Biochemist: The target is a lactococcin 972 family bacteriocin from Agathobacter rectalis: MMGLKGKLGTALLSASMLGMLIGTPVQAASSVSGKINSSTCSGSVSYAYAPGGACNGIQAKTIFGNGGTLKVKATVYYKVNGKSYTNQASDSSRGGGVSAIARNKDFGNVYGGTGWHYIKSGAYTWENNTKIGTTW

The starting minibinder is: NKSKVTEEDIEDFIKNMKQEIKQTKQSLKNLAEEADSLSEEEFKKRLLYILFYFIIDTIDIIKSLISKAKQ

Computed backbone of the complex, before any changes:
């Protein structure tokens, strides 16, 4: 069952991220942060690159130094011959951080991505979404 | 205290491997559908790309499971 509070938080963060990161030197990234019991947690999404420097994916990270149950899901959006596709990768950790990279495996053109971020630490739960570029 | 892989950890590993195989199969099907329109060099390049990232992703999934065994 989806949480209504999570949906509302996602909508607010998505709208605020329409401002785009201007002045980012190498790559655009979208990030969100929060606090769990006065300690900072965060989620981020960024482009991932092949060894030759071409963008071929999306990396998402969930970070909370105190640990707990951390989860992340990366979604990459790409086009091949004008048709849109997605790919996803996810992971979990009981440590202070977790990441996943979703790659375009079709030699397509990456045009955006999203991150889903989840932390449960004791009685506290934090959930958020990140976005970079254009998503369908 | 003994480090231990949970049932959820095993289920996550299987889920991630199934998703990886599905995505790799789809990419191979896409390449096969385009094969007639590609030079031999481009076909080989795309095939090697797909297989290389299948291996890399599989290694990452295994490393994640090994990491969970240490937590």
């Amino acid at each position: 069952m989806m949480g209504l509070k999570g949906k509302l938080g996602t909508a607010l963060l998505s709208a605020s991220m329409l401002g785009m990161l201007i002045g980012t030197p190498v790559q655009a990234a979208s990030s969100v942060s929060g606090k769990i019991n006065s300690s900072t947690c965060s989620g981020s999404v960024s482009y991932a690159y092949a060894p030759g420097g071409a963008c071929n994916g999306i990396q998402a990270k969930t970070i909370f130094g105190n640990g707990g149950t951390l989860k992340v899901k990366a979604t990459v959006y790409y086009k091949v011959n004008g048709k849109s596709y997605t790919n996803q990768a996810s992971d979990s950790s009981r440590g202070g951080g977790v990441s996943a990279i979703a790659r375009n495996k079709d030699f397509g053109n990456v045009y955006g991505g999203t991150g889903w971020h989840y932390i449960k630490s004791g009685a506290y739960t934090w959930e958020n979404n990140t976005k970079i570029g254009t998503t369908w | 205290n003994k480090s231990k892989v949970t049932e959820e950890d095993i289920e996550d590993f299987i889920k991630n491997m199934k998703q990886e195989i599905k995505q790799t199969k789809q990419s191979l099907k896409n390449l096969a559908e385009e094969a007639d329109s590609l030079s031999e060099e481009e076909f080989k390049k795309r095939l090697l790309y797909i297989l290389f990232y299948f291996i890399i992703d599989t290694i990452d999934i295994i490393k994640s499971l090994i990491s969970k065994a240490k937590q």

Structural biologist: All structures and binding effects here are computed, and none has been tested experimentally.

Biochemist: What happens with the binder's Arg46 to Pro and Lys68 to Arg, both in helix 2?

Structural biologist: Predicted binding is much weaker, so the starting design remains the running best. Arg46 originally rests against the target's Phe107, while Lys68 forms a salt bridge with its Asp91 and hydrogen bonds with its Ser92 and Arg94. The mutant has no reliable placement. Proline may disrupt the helix, but the replacements cannot be judged separately.

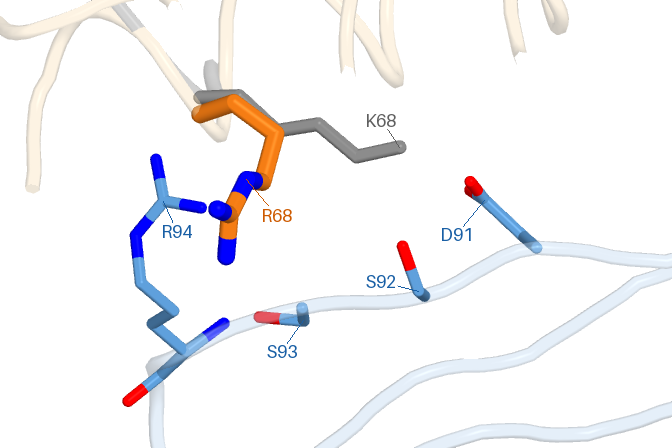
Lys68 to Arg is overlaid on the earlier pose near Asp91 and Ser92, with the old side chain gray, the new one orange and target residues blue. In every panel, a dashed line is a polar contact in that particular model; only those that persist from model to model count as bonds in the text.

Biochemist: And Phe54 to Ile in helix 2, with Gln71 to Glu at the tail?

Structural biologist: That gives a predicted loss. Phe54 only grazes the target's Lys105, whereas Gln71 hydrogen-bonds to its Ser93 and Arg94 backbone. Neither new residue keeps a stable contact, and the lost tail bonds may contribute.

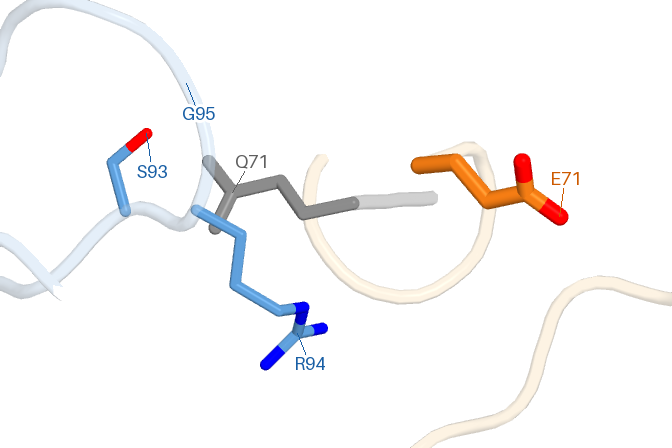
Gln71 to Glu is shown near the target's Ser93 and Arg94.

Biochemist: What about Glu20 to Lys in helix 1, with Tyr49 to Ile?

Structural biologist: The predicted loss is large. Glu20 pairs with the target's Lys105, and Tyr49, in helix 2, bonds to its Asn56 and Asn104 backbone while lying against Lys105 and Phe107. No dependable pose emerges, perhaps because lysine brings repulsion and isoleucine lacks the ring and hydroxyl.

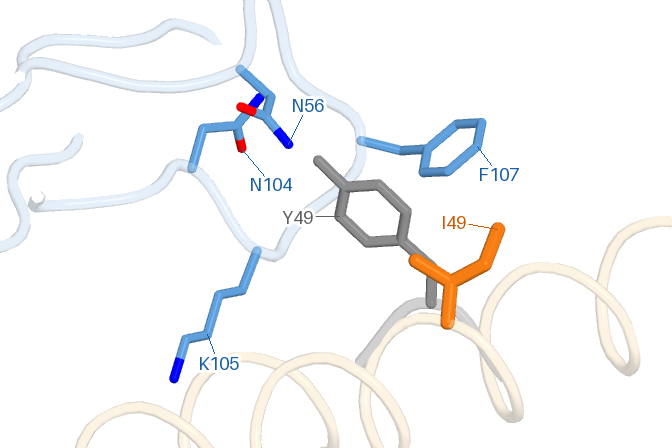
Tyr49 to Ile is overlaid on the earlier pose near the target's Asn56, Lys105 and Phe107.

Biochemist: Suppose Gln23 to Val, in helix 1, accompanies Lys68 to Asn.

Structural biologist: Predicted binding is far weaker. Valine keeps glutamine's contact with the target's Asn87 and adds Lys105. Asparagine still bonds to its Ser92 and Arg94, but loses the Asp91 salt bridge. That missing charge may outweigh the hydrogen bonds gained elsewhere.

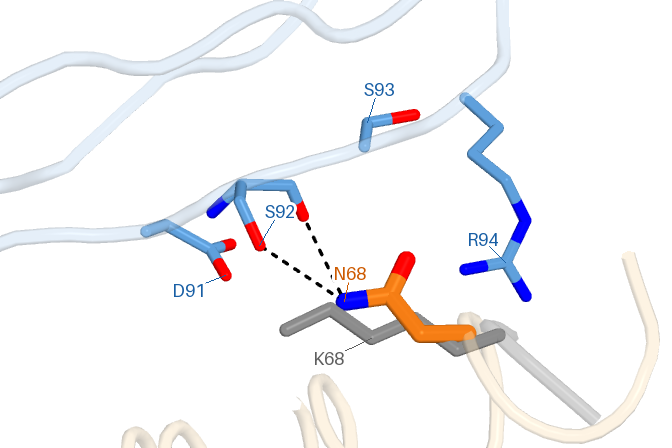
Lys68 to Asn is shown near the target's Asp91 and Ser92.

Biochemist: How does Arg46 to Tyr fare alone?

Structural biologist: It brings a large predicted loss. Tyrosine still meets the target's Phe107, but the binder shifts, its Lys45 leaves that ring, and its Glu8 loses a salt bridge to the target's Lys71. A rigid ring may fit here less well than flexible arginine.

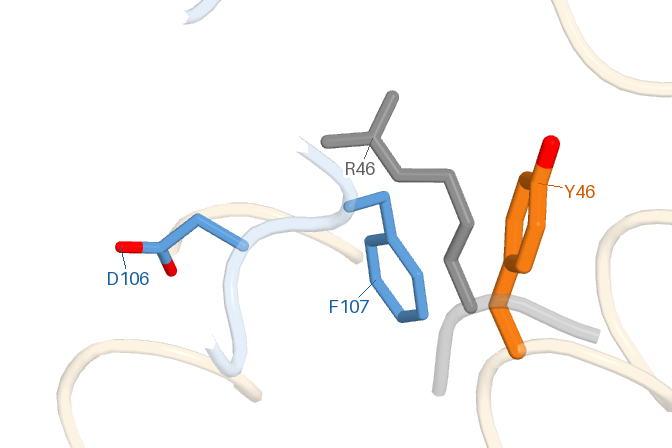
Arg46 to Tyr is shown near the target's Asp106 and Phe107.

Biochemist: And Glu34 to Ile, in helix 1?

Structural biologist: Predicted binding is about the same. Isoleucine gives up the hydrogen bond to the target's Asn81 without a lasting substitute, suggesting that bond matters little.

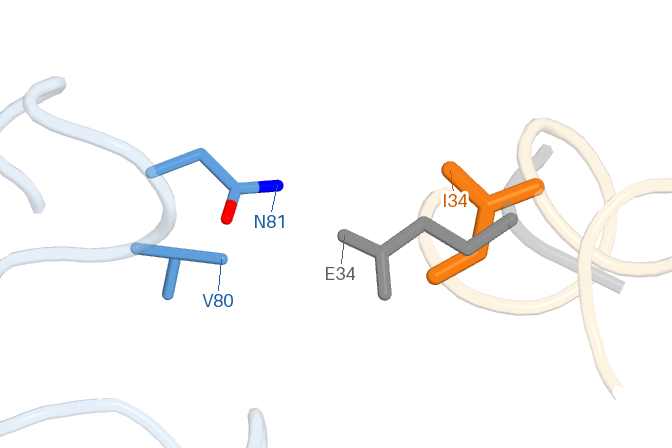
Glu34 to Ile is shown near the target's Val80 and Asn81.

Biochemist: What about Glu34 to Leu?

Structural biologist: There is no appreciable predicted change. Leucine cannot make that bond either and merely brushes the target's Asn81. The starting design is still the running best.

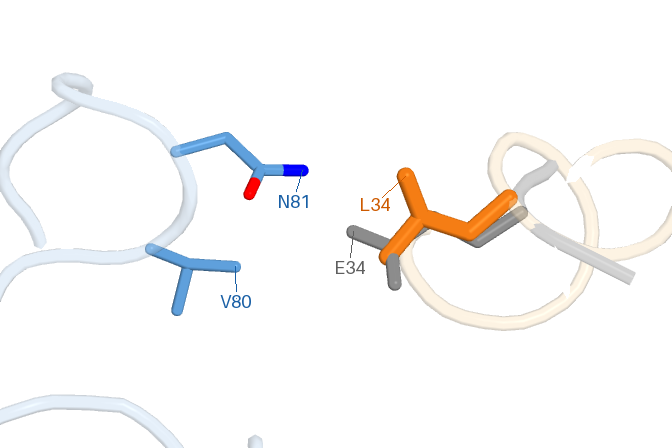
Glu34 to Leu is shown near the target's Val80 and Asn81.

Biochemist: What comes of Tyr53 to Trp with Ser64 to Arg, both in helix 2?

Structural biologist: A large predicted loss. Tryptophan keeps tyrosine's packing against the target's Arg103 and Lys105 and reaches Pro51, but drops the Asn56 hydrogen bond. Arg64 turns serine's hydrogen bond with the target's Asp91 into a salt bridge. However, the pose shifts and the binder's Lys68 and Gln71 lose contacts, so the added bulk may fit poorly.

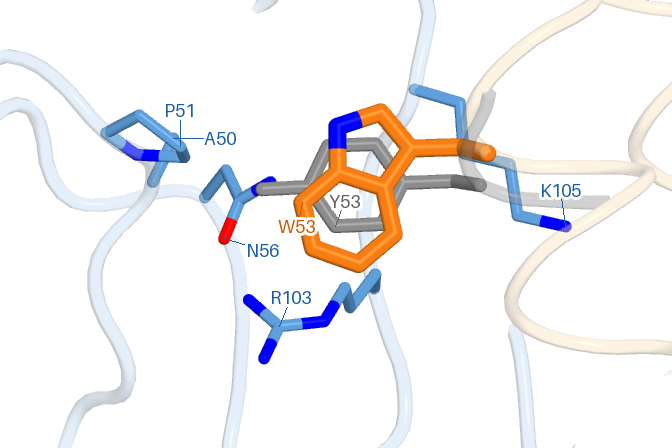
Tyr53 to Trp is shown near the target's Pro51, Asn56 and Arg103.

Biochemist: And Tyr53 to Trp with Ser27 to Asn, in helix 1?

Structural biologist: Predicted binding is again much weaker. Tryptophan adds the target's Ala50 and Pro51 but misses Asn56, while asparagine loses serine's hydrogen bond to its Asp106. Extra packing apparently cannot make up for these polar contacts.

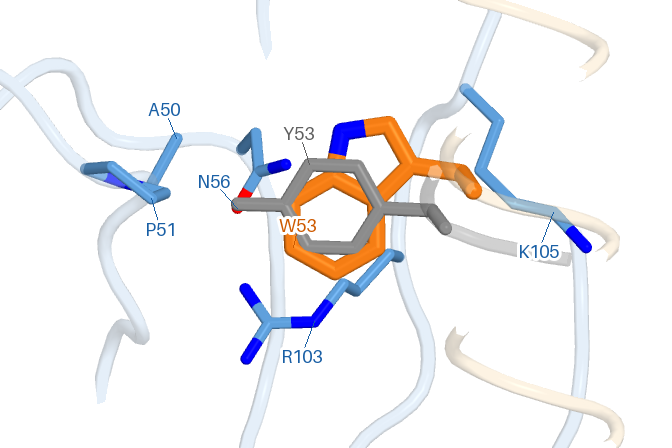
Tyr53 to Trp is shown near the target's Ala50, Pro51 and Asn56.

Biochemist: What does Ser67 to Arg do, late in helix 2?

Structural biologist: It gives a predicted gain and becomes the running best. Serine has no consistent partner, whereas arginine forms a salt bridge with the target's Asp91 and bonds to its Ser92 backbone. Its length and positive charge probably let it bridge the gap.

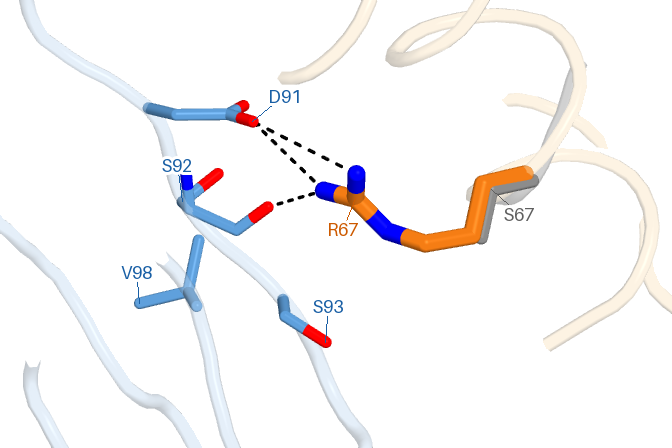
Ser67 to Arg is shown near the target's Asp91 and Ser92.

Biochemist: On that background, what about Asp9 to Asn in helix 1, with Lys68 to Glu?

Structural biologist: Predicted binding is far weaker. Asn9 loses aspartate's salt bridge to the target's Arg94. Glu68 pairs with that arginine instead, but abandons Asp91 and Ser92, which seems a poor exchange.

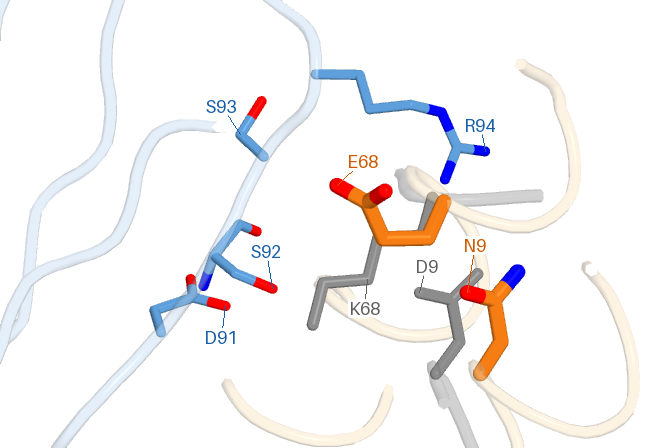
Lys68 to Glu and Asp9 to Asn are shown near the target's Asp91, Ser92 and Arg94.

Biochemist: And Asp12 to Glu with Gln19 to Leu, both in helix 1?

Structural biologist: Predicted binding is stronger, so both join Arg67 in the running best. Aspartate hardly reaches the target's Ser92, while the longer glutamate bonds to its side chain and backbone, despite approaching negative Asp91. Leucine, like glutamine, lies against the target's Gln88. The new bonds may help, but neither replacement is isolated.

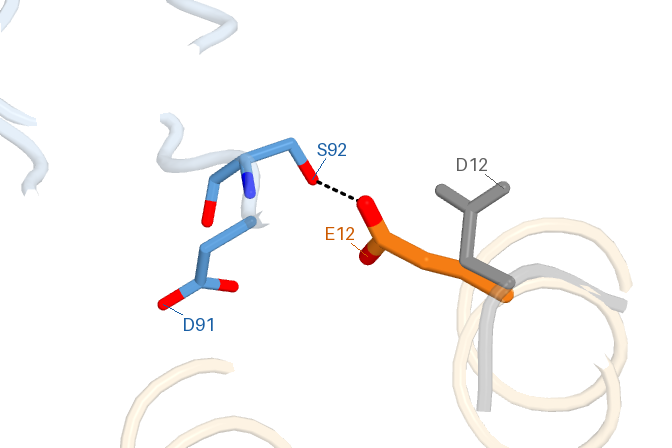
Asp12 to Glu is shown near the target's Asp91 and Ser92.

Biochemist: How does Glu34 to Ile behave in this design?

Structural biologist: Predicted binding is essentially unchanged, and it is not kept. The hydrogen bond to the target's Asn81 becomes a glancing contact, so it again looks dispensable.

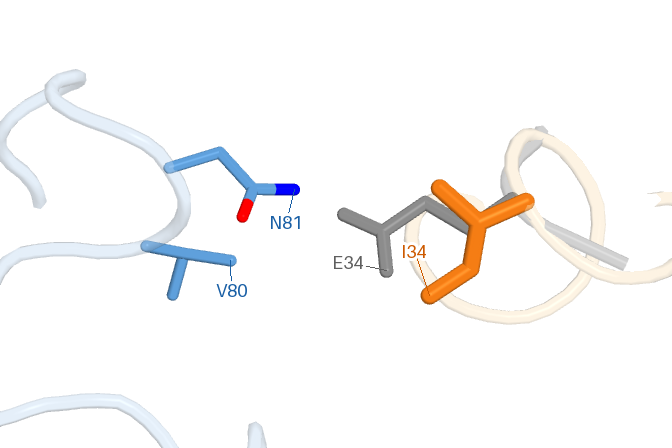
Glu34 to Ile is shown beside the target's Val80 and Asn81.

Biochemist: And Lys4 to Arg, in the opening loop?

Structural biologist: The prediction stays level, so lysine remains. Both side chains are positive and only skim the target's Arg94.

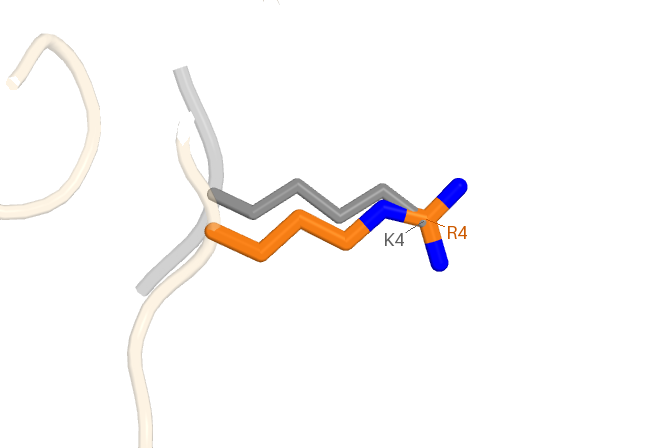
Lys4 to Arg is shown with no target residue close enough to draw.

Biochemist: What about Glu12 to Ser with Tyr53 to Lys?

Structural biologist: The predicted loss is large, and the mutant cannot be placed reliably. Serine may be too short for glutamate's bonds to the target's Ser92. Lysine also replaces a ring lying against its Arg103 and Lys105 with a charge they could repel.

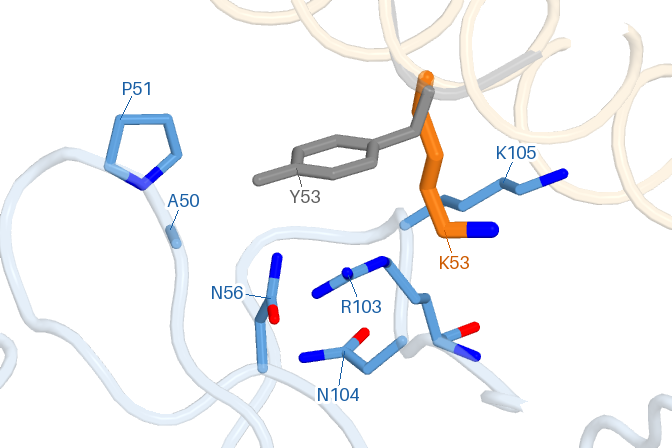
Tyr53 to Lys is overlaid on the earlier pose near the target's Asn56, Arg103 and Lys105.

Biochemist: And Tyr49 to Ala with Arg67 to Glu?

Structural biologist: Predicted binding is weaker. Alanine still touches the target's Phe107 but loses Asn56 and Lys105, and glutamate forfeits arginine's links to its Asp91 and Ser92. New polar contacts elsewhere apparently do not compensate.

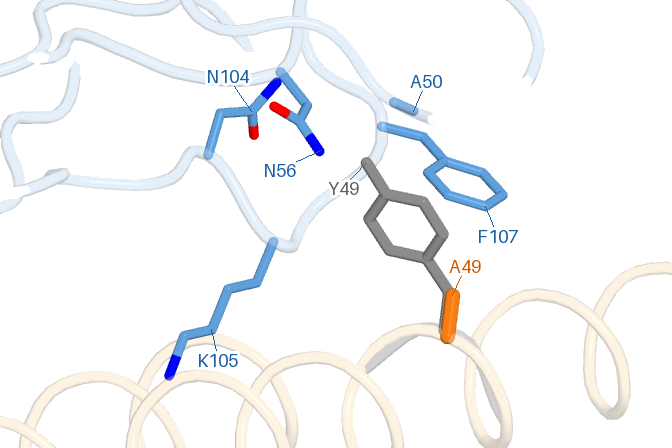
Tyr49 to Ala is shown near the target's Asn56, Lys105 and Phe107.

Biochemist: What happens with Ser27 to Tyr?

Structural biologist: There is a predicted loss. Tyrosine bonds to the target's Tyr78, Asn87 and nearby backbone, but serine's Asp106 bond disappears, as do hydrogen bonds from the binder's Thr24, Asn30 and Glu34. The ring may crowd its neighbors.

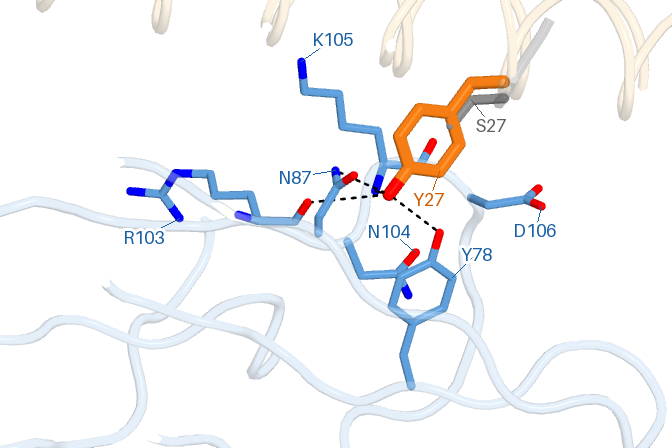
Ser27 to Tyr is shown near the target's Tyr78, Asn87 and Asp106.

Biochemist: And Ser27 to Lys?

Structural biologist: Predicted binding is much weaker, with no trustworthy pose to explain why. Lysine might seem suited to serine's partner, the target's Asp106, but the results here suggest a need for a small side chain.

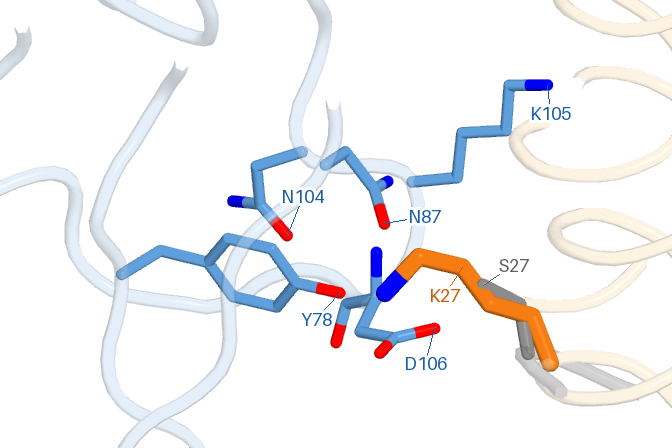
Ser27 to Lys is overlaid on the earlier pose near the target's Lys105 and Asp106.

Biochemist: What about Gln23 to Lys with Tyr53 to Asn?

Structural biologist: That produces a large predicted loss. Lysine keeps the target's Asn87 contact and bonds to it, but loses glutamine's Gln88 backbone bond. Asparagine barely reaches tyrosine's partners, and the binder's Tyr49 also lets go of the target's Asn56. Losing the ring plausibly contributes.

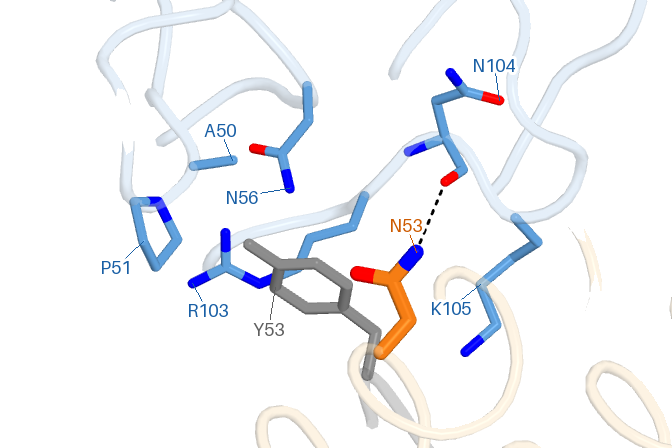
Tyr53 to Asn is shown near the target's Asn56, Arg103 and Lys105.

Biochemist: Which design is best overall?

Structural biologist: The one carrying Asp12 to Glu, Gln19 to Leu and Ser67 to Arg, with a confidently modeled interface and much stronger predicted binding than the start. Its sequence is: NKSKVTEEDIEEFIKNMKLEIKQTKQSLKNLAEEADSLSEEEFKKRLLYILFYFIIDTIDIIKSLIRKAKQ

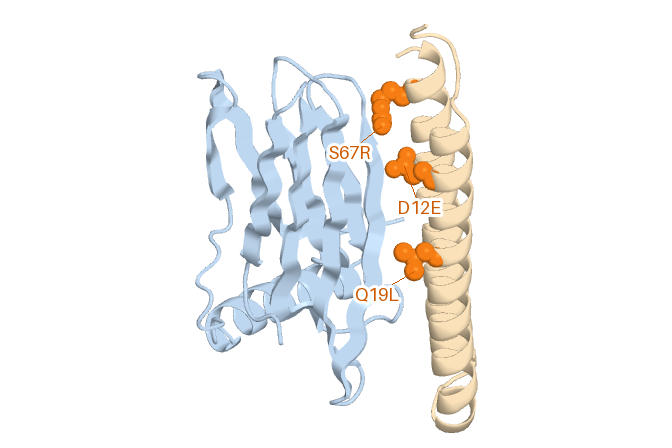
The final complex shows the target in pale blue, the binder in pale orange and the replaced side chains as orange spheres.

Biochemist: What does this target want from a binder?

Structural biologist: The predictions favor long positive side chains at binder positions 67 and 68, facing the target's Asp91, and Glu12 reaching its Ser92, with Leu19 against its Gln88. They favor acidic Asp9 and Glu20 opposite the target's Arg94 and Lys105, and tyrosines at 49 and 53 that bond to its Asn56 while packing against the stretch from Arg103 to Phe107. Most of this evidence comes from paired replacements. Single replacements support Arg67, flexible Arg46 and small Ser27, while positions 4 and 34 look tolerant. The predictions argue against reversing interface charges, bulk at 27, and proline or tyrosine at 46, and against adding contacts at the expense of existing ones.